# Changes to a nanobody directed at a Bacillaceae antibiotic biosynthesis monooxygenase

Target sequence: MITVLFEYKFEKKFLEDFKSRLKKSADPKFNSEPSNIGMNFMQREDEQNYYINLFIKYRSIEEYEERTRFERSQVEWNETWFSNDITHELLSVTIWKDFSPMS

Starting nanobody (VHH) sequence: EVQLVESGGGVVQPGRSLRLSCAASGFDISAYFMHWVRQAPGKGLEWIGNIYSPNQIKYNPSLKSLVTISRDDSTNTLYLQMNSLRAEDTAIYYCARGLGFDPNNIGGFDYWGKGTLVTVSS

Predicted starting complex, target first:
């Protein structure tokens, strides 16, 4: 069980553009195995920008990589997230494991 | 096992171009930030740039006009194209895998290649 953290930044005027891309990427045509097993969004802001932390749970690193390959093989996915007209910036991608301080 | 193997280094004349390769195995290159870093003789590490996708590539501003980073996901290979090489570009060139992006914190790179030497000499 792992969590992948995607950190995004964009100017506040582009909030609806970011939401539109999230909605497009949620289309059932992108559903295939391996799939994530959970997703959570958190935000913060400064005067000019929104910052979005997207936490996605996967069963393993291998499933995260397989899912990523599947996504990248699809033209419409790449147009949604990696086109020349994106208005957001991906700041980082980090992999996290649960920490068990009592074990 | 994660491995990164750089190649394409050698002796090259000033003003010439050179393309370096980084063959990755044991992981899928498309799922990570991939970085190029260099170390000139007697100097510290210098970050060259990174790539996450064809449209999400970042460069060290001081090197931006001289380098191009690309990758081929089908061969799991990262590339560094260098143009108009100068003597100060003599260095060991490394590729590295990043789990996060912070240009000021190289501790975010968990795997490194052994490097490939580029010598720019007339």
């Amino acid at each position: 069980m792992i969590t992948v953290l995607f950190e995004y930044k964009f100017e506040k005027k582009f909030l609806e553009d970011f939401k539109s891309r999230l909605k497009k990427s949620a289309d059932p045509k992108f559903n295939s195995e391996p799939s994530n097993i959970g997703m959570n969004f958190m935000q913060r802001e400064d005067e000019q920008n929104y910052y979005i932390n997207l936490f996605i749970k996967y069963r393993s690193i291998e499933e995260y990589e397989e899912r990523t390959r599947f996504e990248r093989s699809q033209v419409e996915w790449n147009e949604t997230w990696f086109s020349n007209d994106i208005t957001h910036e991906l700041l980082s991608v980090t992999i996290w494991k649960d920490f068990s301080p009592m074990s | 096992e994660v491995q990164l193997v750089e190649s394409g280094g050698g002796v090259v004349q000033p003003g010439r171009s050179l393309r370096l390769s980084c063959a990755a195995s044991g992981f899928d290159i498309s799922a990570y930030f991939m970085h190029w870093v260099r170390q000139a003789p007697g100097k510290g590490l210098e970050w060259i740039g990174n790539i996450y996708s064809p449209n999400q590539i970042k460069y060290n501003p001081s090197l931006k006009s001289l380098v191009t980073i690309s990758r081929d996901d089908s061969t799991n290979t990262l590339y560094l194209q260098m143009n108009s090489l100068r003597a100060e570009d003599t260095a060991i060139y490394y590729c590295a895998r990043g789990l996060g992006f912070d240009p000021n914190n190289i501790g975010g790179f968990d795997y490194w290649g052994k490097g490939t030497l580029v010598t720019v000499s007339s």

The target was an antibiotic biosynthesis monooxygenase from Bacillaceae, or possibly one domain of it. All structures and binding outcomes described here were predicted computationally rather than measured. Residues are numbered sequentially along each chain, not by an antibody scheme.

The site combined a largely polar helical face with a more hydrophobic patch along a strand. On the helical side, the binder's CDR1 residues Asp28 and Tyr32 engaged target Arg69 and Glu65. Binder Phe33 (CDR1) and Tyr52 (CDR2) covered target Leu90 and Val93, while CDR2 also gathered around target Phe82. Each mutant was compared with its parent, the best design up to that point.

## 1. Ser53→Ile

The bottom line on Ser53→Ile was poorer predicted binding. The small CDR2 serine had rested against target Phe82, and the mutant could not be placed reliably. Isoleucine ordinarily suits an aromatic neighbour, so its branched shape may have fitted this pose badly. The starting design remained the parent.

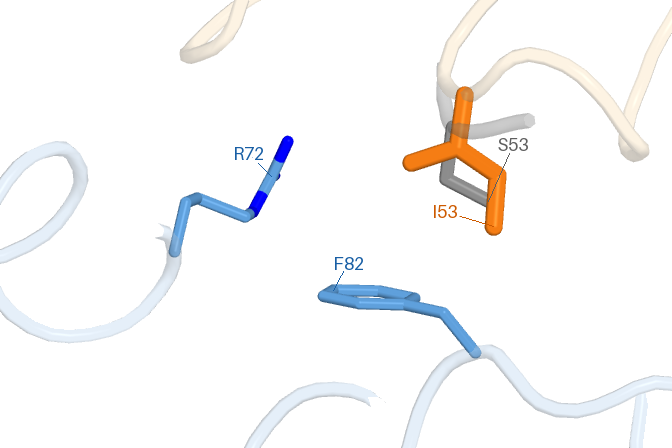
Ser53→Ile beside target Arg72 and Phe82, with the old side chain gray, the new one orange and target residues blue. Here and below, any dashes link polar atoms that lie close in one sampled model; the text counts only contacts that most of the models share.

## 2. Tyr52→Phe/Ser53→Tyr

For this binder, Tyr52→Phe/Ser53→Tyr was predicted to be binding-neutral. Phe52 kept the packing against target Phe82, Leu90 and Val93 but lost a backbone hydrogen bond to Arg72. Tyr53 retained target Phe82, reached Arg72 and hydrogen-bonded to Asn78, while binder Asn55 gained a bond to target Asn84. The added contacts brought no net advantage, and neither change was kept.

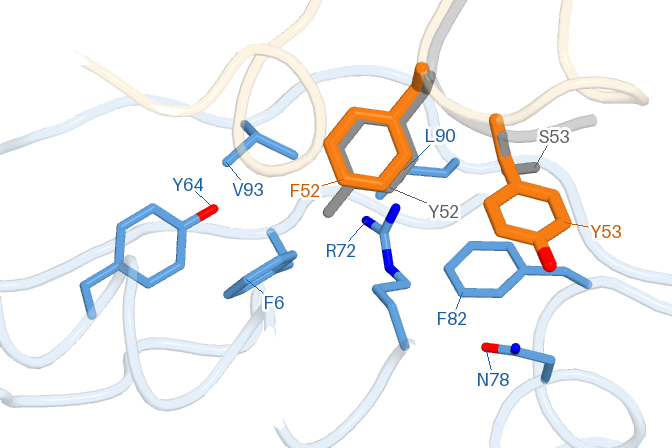
Tyr52→Phe/Ser53→Tyr among target Arg72, Asn78, Phe82, Leu90 and Val93.

## 3. Ala31→Gly/Ser53→Thr

Relative to the parent, Ala31→Gly/Ser53→Thr was expected to be detrimental to binding. Ala31 in CDR1 had touched target Tyr64 and Thr68, and Ser53 had met Phe82, but the mutant had no dependable binding mode. Glycine may have removed packing and loosened the loop, although threonine could equally have been responsible.

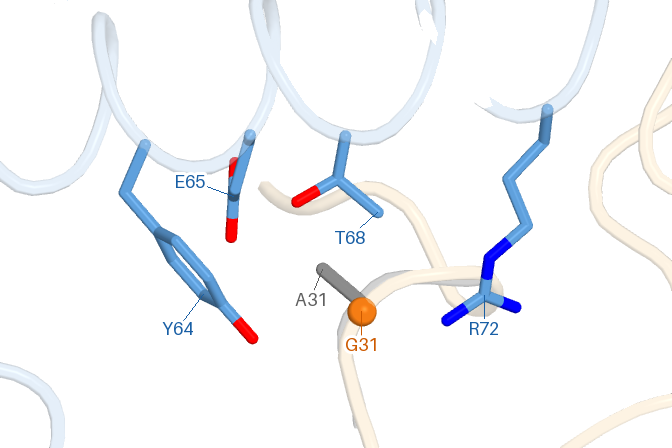
Ala31→Gly near target Tyr64, Glu65, Thr68 and Arg72.

## 4. Tyr32→Trp/Gln56→Val

For Tyr32→Trp/Gln56→Val, the result was poorer computed binding. Tyr32 had hydrogen-bonded to target Glu65, and Gln56 in CDR2 had leaned on Ile86. The mutant's placement was uncertain. Tryptophan is bulkier and lacks the hydroxyl that suits a carboxylate, a plausible cost that could not be separated from the valine's effect.

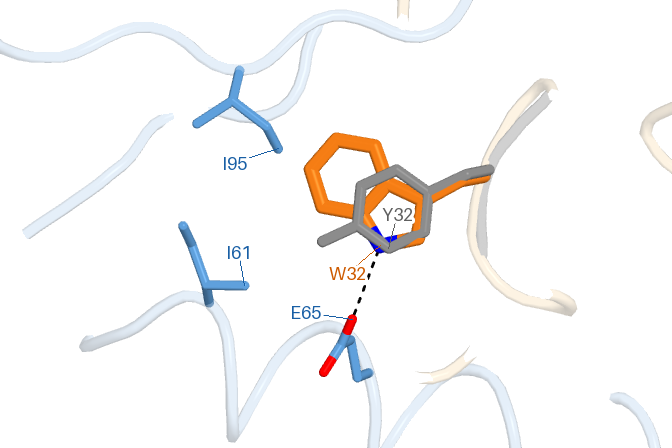
Tyr32→Trp with target Ile61, Glu65 and Ile95.

## 5. Ser53→Asp/Gln56→Arg

In this nanobody, Ser53→Asp/Gln56→Arg hindered modelled binding. The original residues had contacted target Phe82 and Ile86, and no convincing complex formed with the new pair. Placing charges beside these nonpolar side chains may have carried a desolvation penalty.

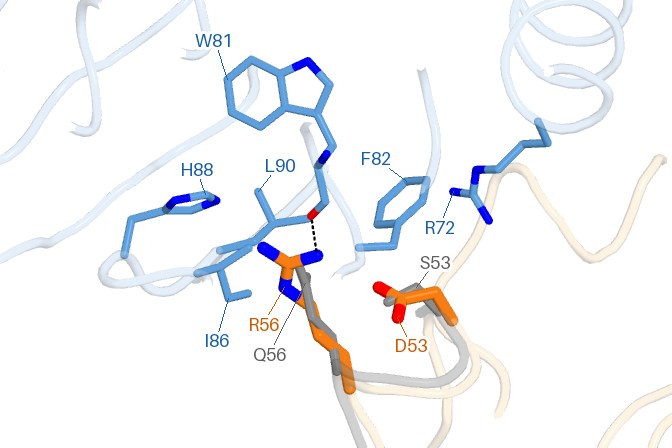
Ser53→Asp/Gln56→Arg near target Arg72, Trp81, Phe82, Ile86 and His88.

## 6. Tyr52→Leu/Gly100→Phe

Tyr52→Leu/Gly100→Phe was predicted to be detrimental compared with the parent. Tyr52 had spanned target Phe82, Leu90 and Val93, whereas Gly100 in CDR3 only grazed Ser92 and Val93. The mutant's contacts could not be assigned. Either losing the broad ring or crowding the target strand could have accounted for the result.

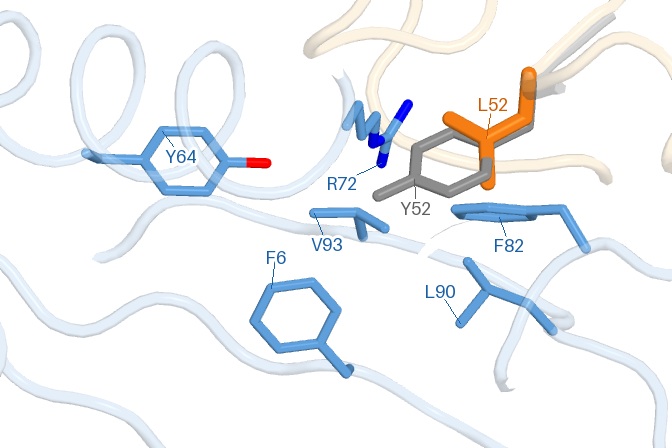
Tyr52→Leu among target Phe6, Tyr64, Arg72, Phe82, Leu90 and Val93.

## 7. Ala31→Ile/Gln56→Gly

The bottom line on Ala31→Ile/Gln56→Gly was improved predicted binding. The nanobody shifted, taking residue 31 from target Tyr64 and Thr68 to Arg69 and Arg72. Gly56 gave up target Ile86 and only brushed Phe82, and binder Asp28 lost its hold on Glu65 and Arg69. In CDR3, Leu99 gained packing against target Glu65, while Phe101 met Leu90 and paired its backbone with Val93. The benefit may have come from this reseating as a whole. Both changes were carried forward.

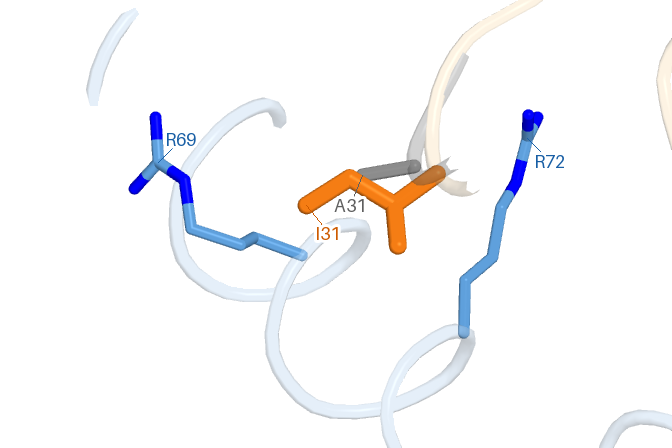
Ala31→Ile beside target Arg69 and Arg72, with the old binder laid onto the new pose.

## 8. Ser30→Thr/Leu99→Pro

For this binder, Ser30→Thr/Leu99→Pro helped computed binding. The pose moved again. In CDR1, where Ser30 had lacked a consistent partner, Thr30 made a backbone hydrogen bond to target Arg72. Residue 99 left target Tyr64, Glu65 and Ile95 for the strand, hydrogen-bonding to Ser92, pairing backbones with Val93 and lying against Thr94.

Binder Asp28 recovered its salt bridge to target Arg69 and Ile31 settled on target Tyr64 and Thr68, although binder Phe101 lost its strand packing. Proline may have stiffened CDR3 in a suitable shape, but its contribution was not isolated here. This mutant became the parent.

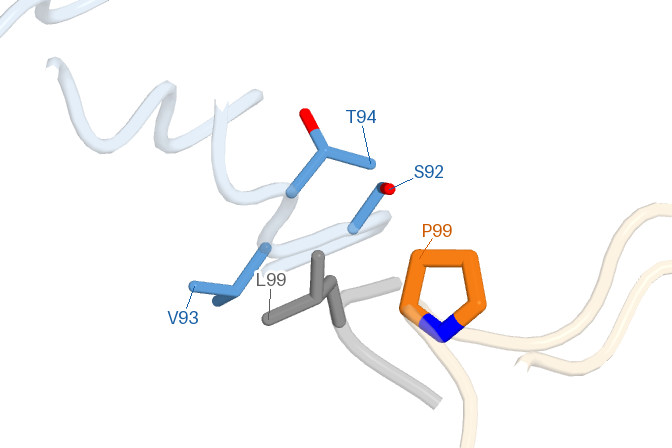
Leu99→Pro along target Ser92, Val93 and Thr94, with the old binder laid onto the new pose.

## 9. Pro99→Leu/Gly100→Leu

Relative to the parent, Pro99→Leu/Gly100→Leu was expected to be strongly detrimental. Pro99 had held the target strand from Ser92 to Thr94, with Gly100 skimming Leu91 and Ser92. The mutant found no reliable orientation, suggesting that this close approach could not accommodate two leucines.

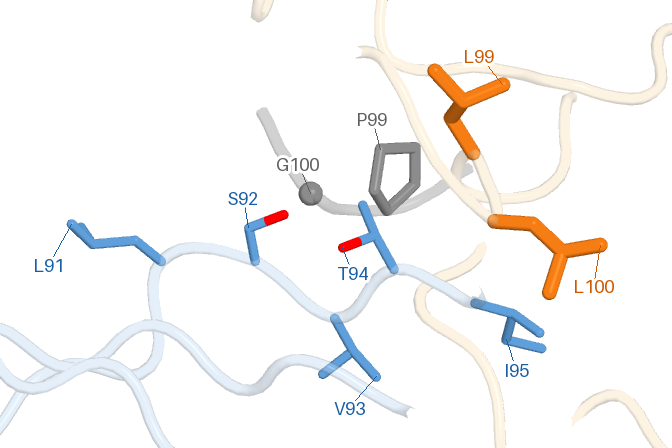
Pro99→Leu/Gly100→Leu along target Leu91 to Ile95, with the mutant laid onto the parent's pose.

## 10. Tyr32→Leu

The verdict on Tyr32→Leu was poorer modelled binding. Leucine, unable to make the side-chain hydrogen bond to target Glu65, contacted Val93 and Ile95 instead. Binder Asp28 and Ile31 gained helix contacts, but Pro99 lost its grip on the strand. Tyrosine therefore appeared to support both parts of the interface.

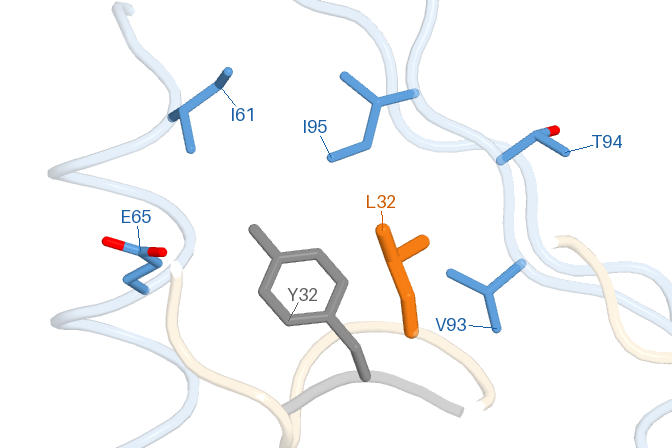
Tyr32→Leu among target Ile61, Glu65, Val93, Thr94 and Ile95.

## 11. Pro99→Gln

In this nanobody, Pro99→Gln hindered predicted binding. Glutamine preserved the backbone pairing with target Val93 and the contact with Thr94, but not the bond to Ser92. With so much retained, the decline may have reflected the loss of proline's conformational restraint.

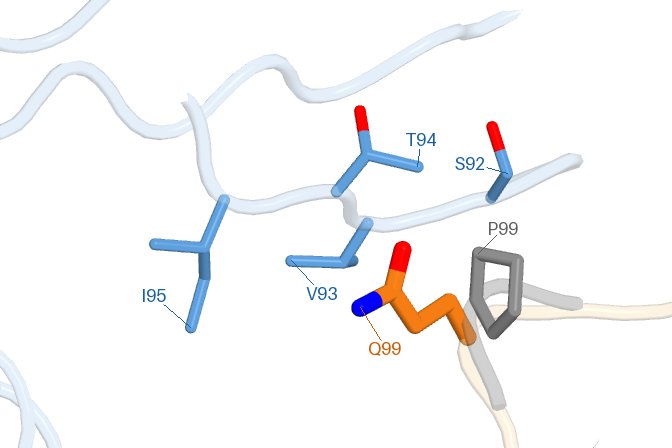
Pro99→Gln beside target Ser92, Val93, Thr94 and Ile95.

## 12. Ser53→Val

Ser53→Val was expected to be beneficial relative to the parent. Valine kept the contact with target Phe82 and added Arg72, whose aliphatic stem can accept nonpolar packing. A close approach between binder Arg71 and target Arg72 also disappeared. The gain came despite binder Asp28 nearing the like-charged target Glu65, Lys58 losing packing against Glu89, and Pro99 losing its bond to Ser92.

Isoleucine had fared worse here, as had threonine in a double mutant, but both preceded the shifts in pose, so either side-chain fit or context may have mattered. Val53 was carried forward.

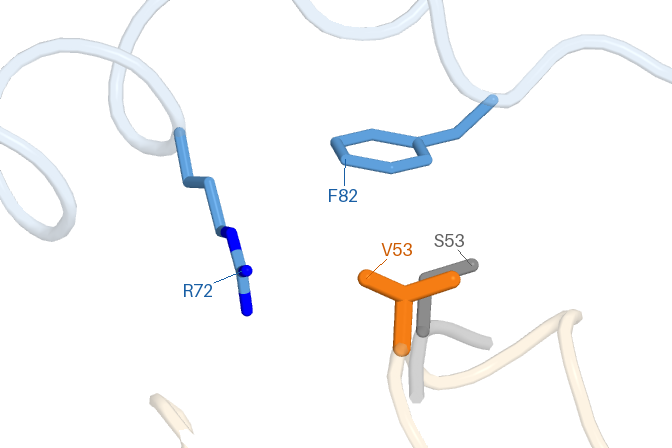
Ser53→Val with target Arg72 and Phe82.

## 13. Gly100→Tyr

The bottom line on Gly100→Tyr was much poorer predicted binding. Glycine had scarcely reached target Leu91, whereas tyrosine lay against Ser92, and binder Asp28 no longer crowded target Glu65. These contacts did not explain the loss. The loop may have needed a backbone conformation that glycine adopts most easily.

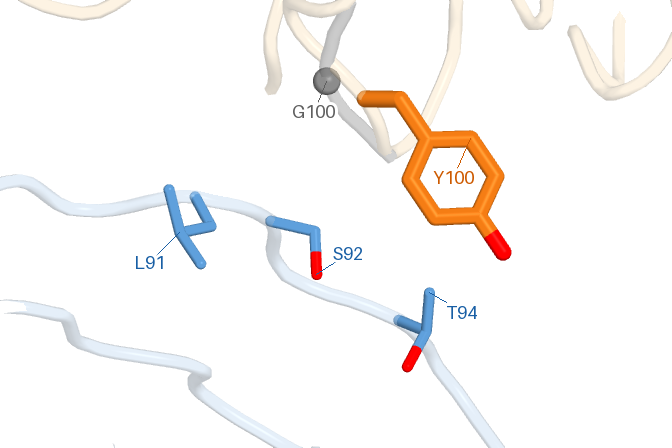
Gly100→Tyr near target Leu91, Ser92 and Thr94.

## 14. Thr30→Glu/Asn55→Ile

For this binder, Thr30→Glu/Asn55→Ile greatly hindered computed binding. Glu30 kept the backbone bond to target Arg72, but Ile55 in CDR2 replaced a hydrogen bond to the Phe82 backbone with simple packing. Binder Pro54 took over Tyr52's packing against target Arg72 and Phe82. Losing the polar anchor may have rearranged CDR2, though the glutamate could also have contributed.

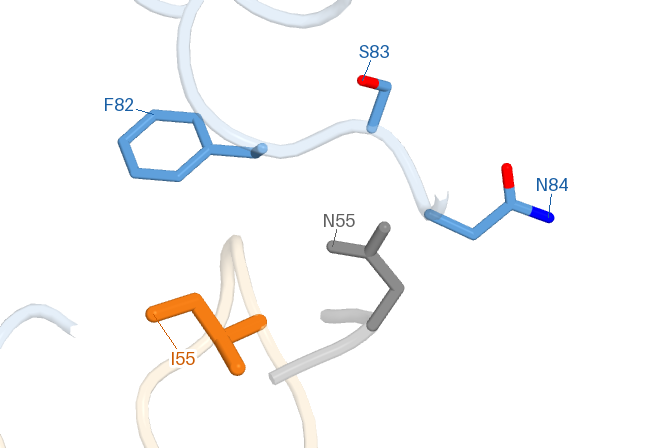
Asn55→Ile beside target Phe82, Ser83 and Asn84.

## 15. Thr30→Arg/Pro99→Leu

Compared with the parent, Thr30→Arg/Pro99→Leu was predicted to be severely detrimental. The parent residues had made backbone bonds to target Arg72 and Val93, and the mutant yielded no trustworthy complex. Arginine may have been repelled by target Arg72, and the result agreed with the earlier replacements of Pro99.

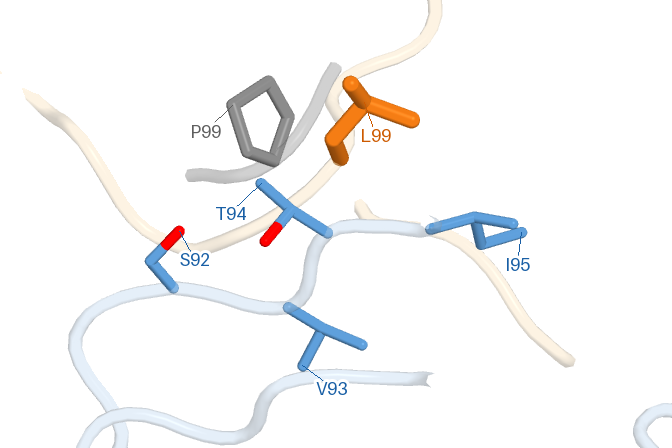
Pro99→Leu along target Ser92 to Ile95, with the mutant laid onto the parent's pose.

## 16. Gly56→Ile

With Gly56→Ile, modelled binding was essentially unaffected. Glycine had made no persistent contact, while isoleucine reached target Phe82. Binder Tyr52 and Val53 already touched that residue, so further packing perhaps added little. The change was not kept.

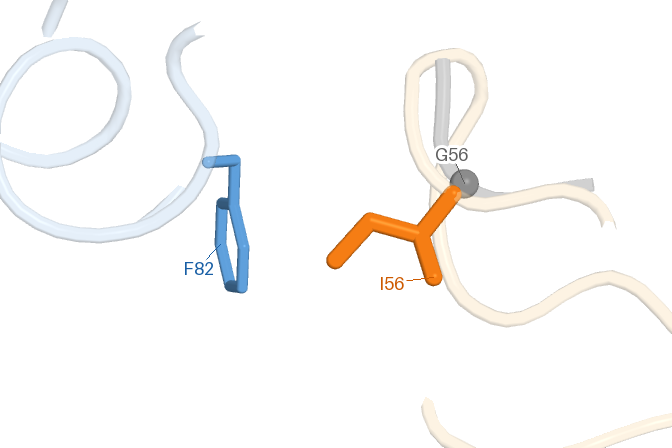
Gly56→Ile next to target Phe82.

## The final design and the preferences of the site

The best design was mutant 12, carrying Ser30→Thr/Ala31→Ile/Ser53→Val/Gln56→Gly/Leu99→Pro. Its predicted binding was far better than that of the starting nanobody, and its interface was modelled with confidence.

Final sequence: EVQLVESGGGVVQPGRSLRLSCAASGFDITIYFMHWVRQAPGKGLEWIGNIYVPNGIKYNPSLKSLVTISRDDSTNTLYLQMNSLRAEDTAIYYCARGPGFDPNNIGGFDYWGKGTLVTVSS

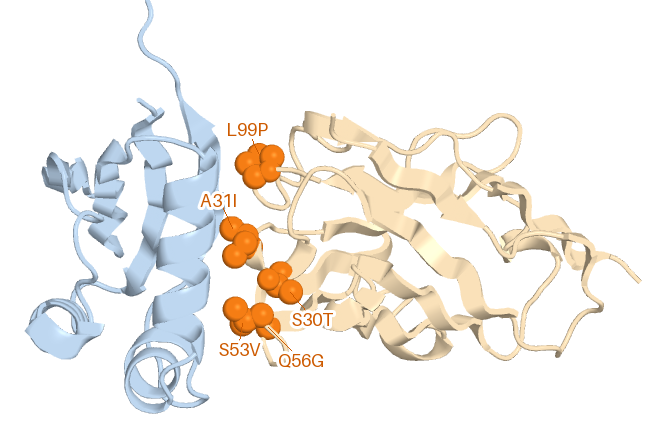
The whole final complex, with the target pale blue, the binder pale orange and side chains that differ from the start as orange spheres.

Along the target strand, the predictions favored proline at binder position 99, pairing backbones with Val93, followed by glycine at 100. On the helical face they favored Tyr32, hydrogen-bonded to target Glu65. Binder Thr30, bonded to target Arg72, and nonpolar Ile31, against Tyr64 and Thr68, were supported only as members of paired changes. Salt bridges joined binder Asp28 and Lys58 to target Arg69 and Glu89, and binder Phe33 covered Leu90 and Val93, though these three positions were never varied.

Around target Phe82, the predictions favored an aromatic ring at binder position 52, a compact valine at 53 and probably a hydrogen-bonding asparagine at 55, while 56 accepted glycine or isoleucine. They disfavored bulk at 100, replacement of Pro99 or Tyr32, and the charged pair tried at 53 and 56. Additional contacts alone were an unreliable guide to better predicted binding.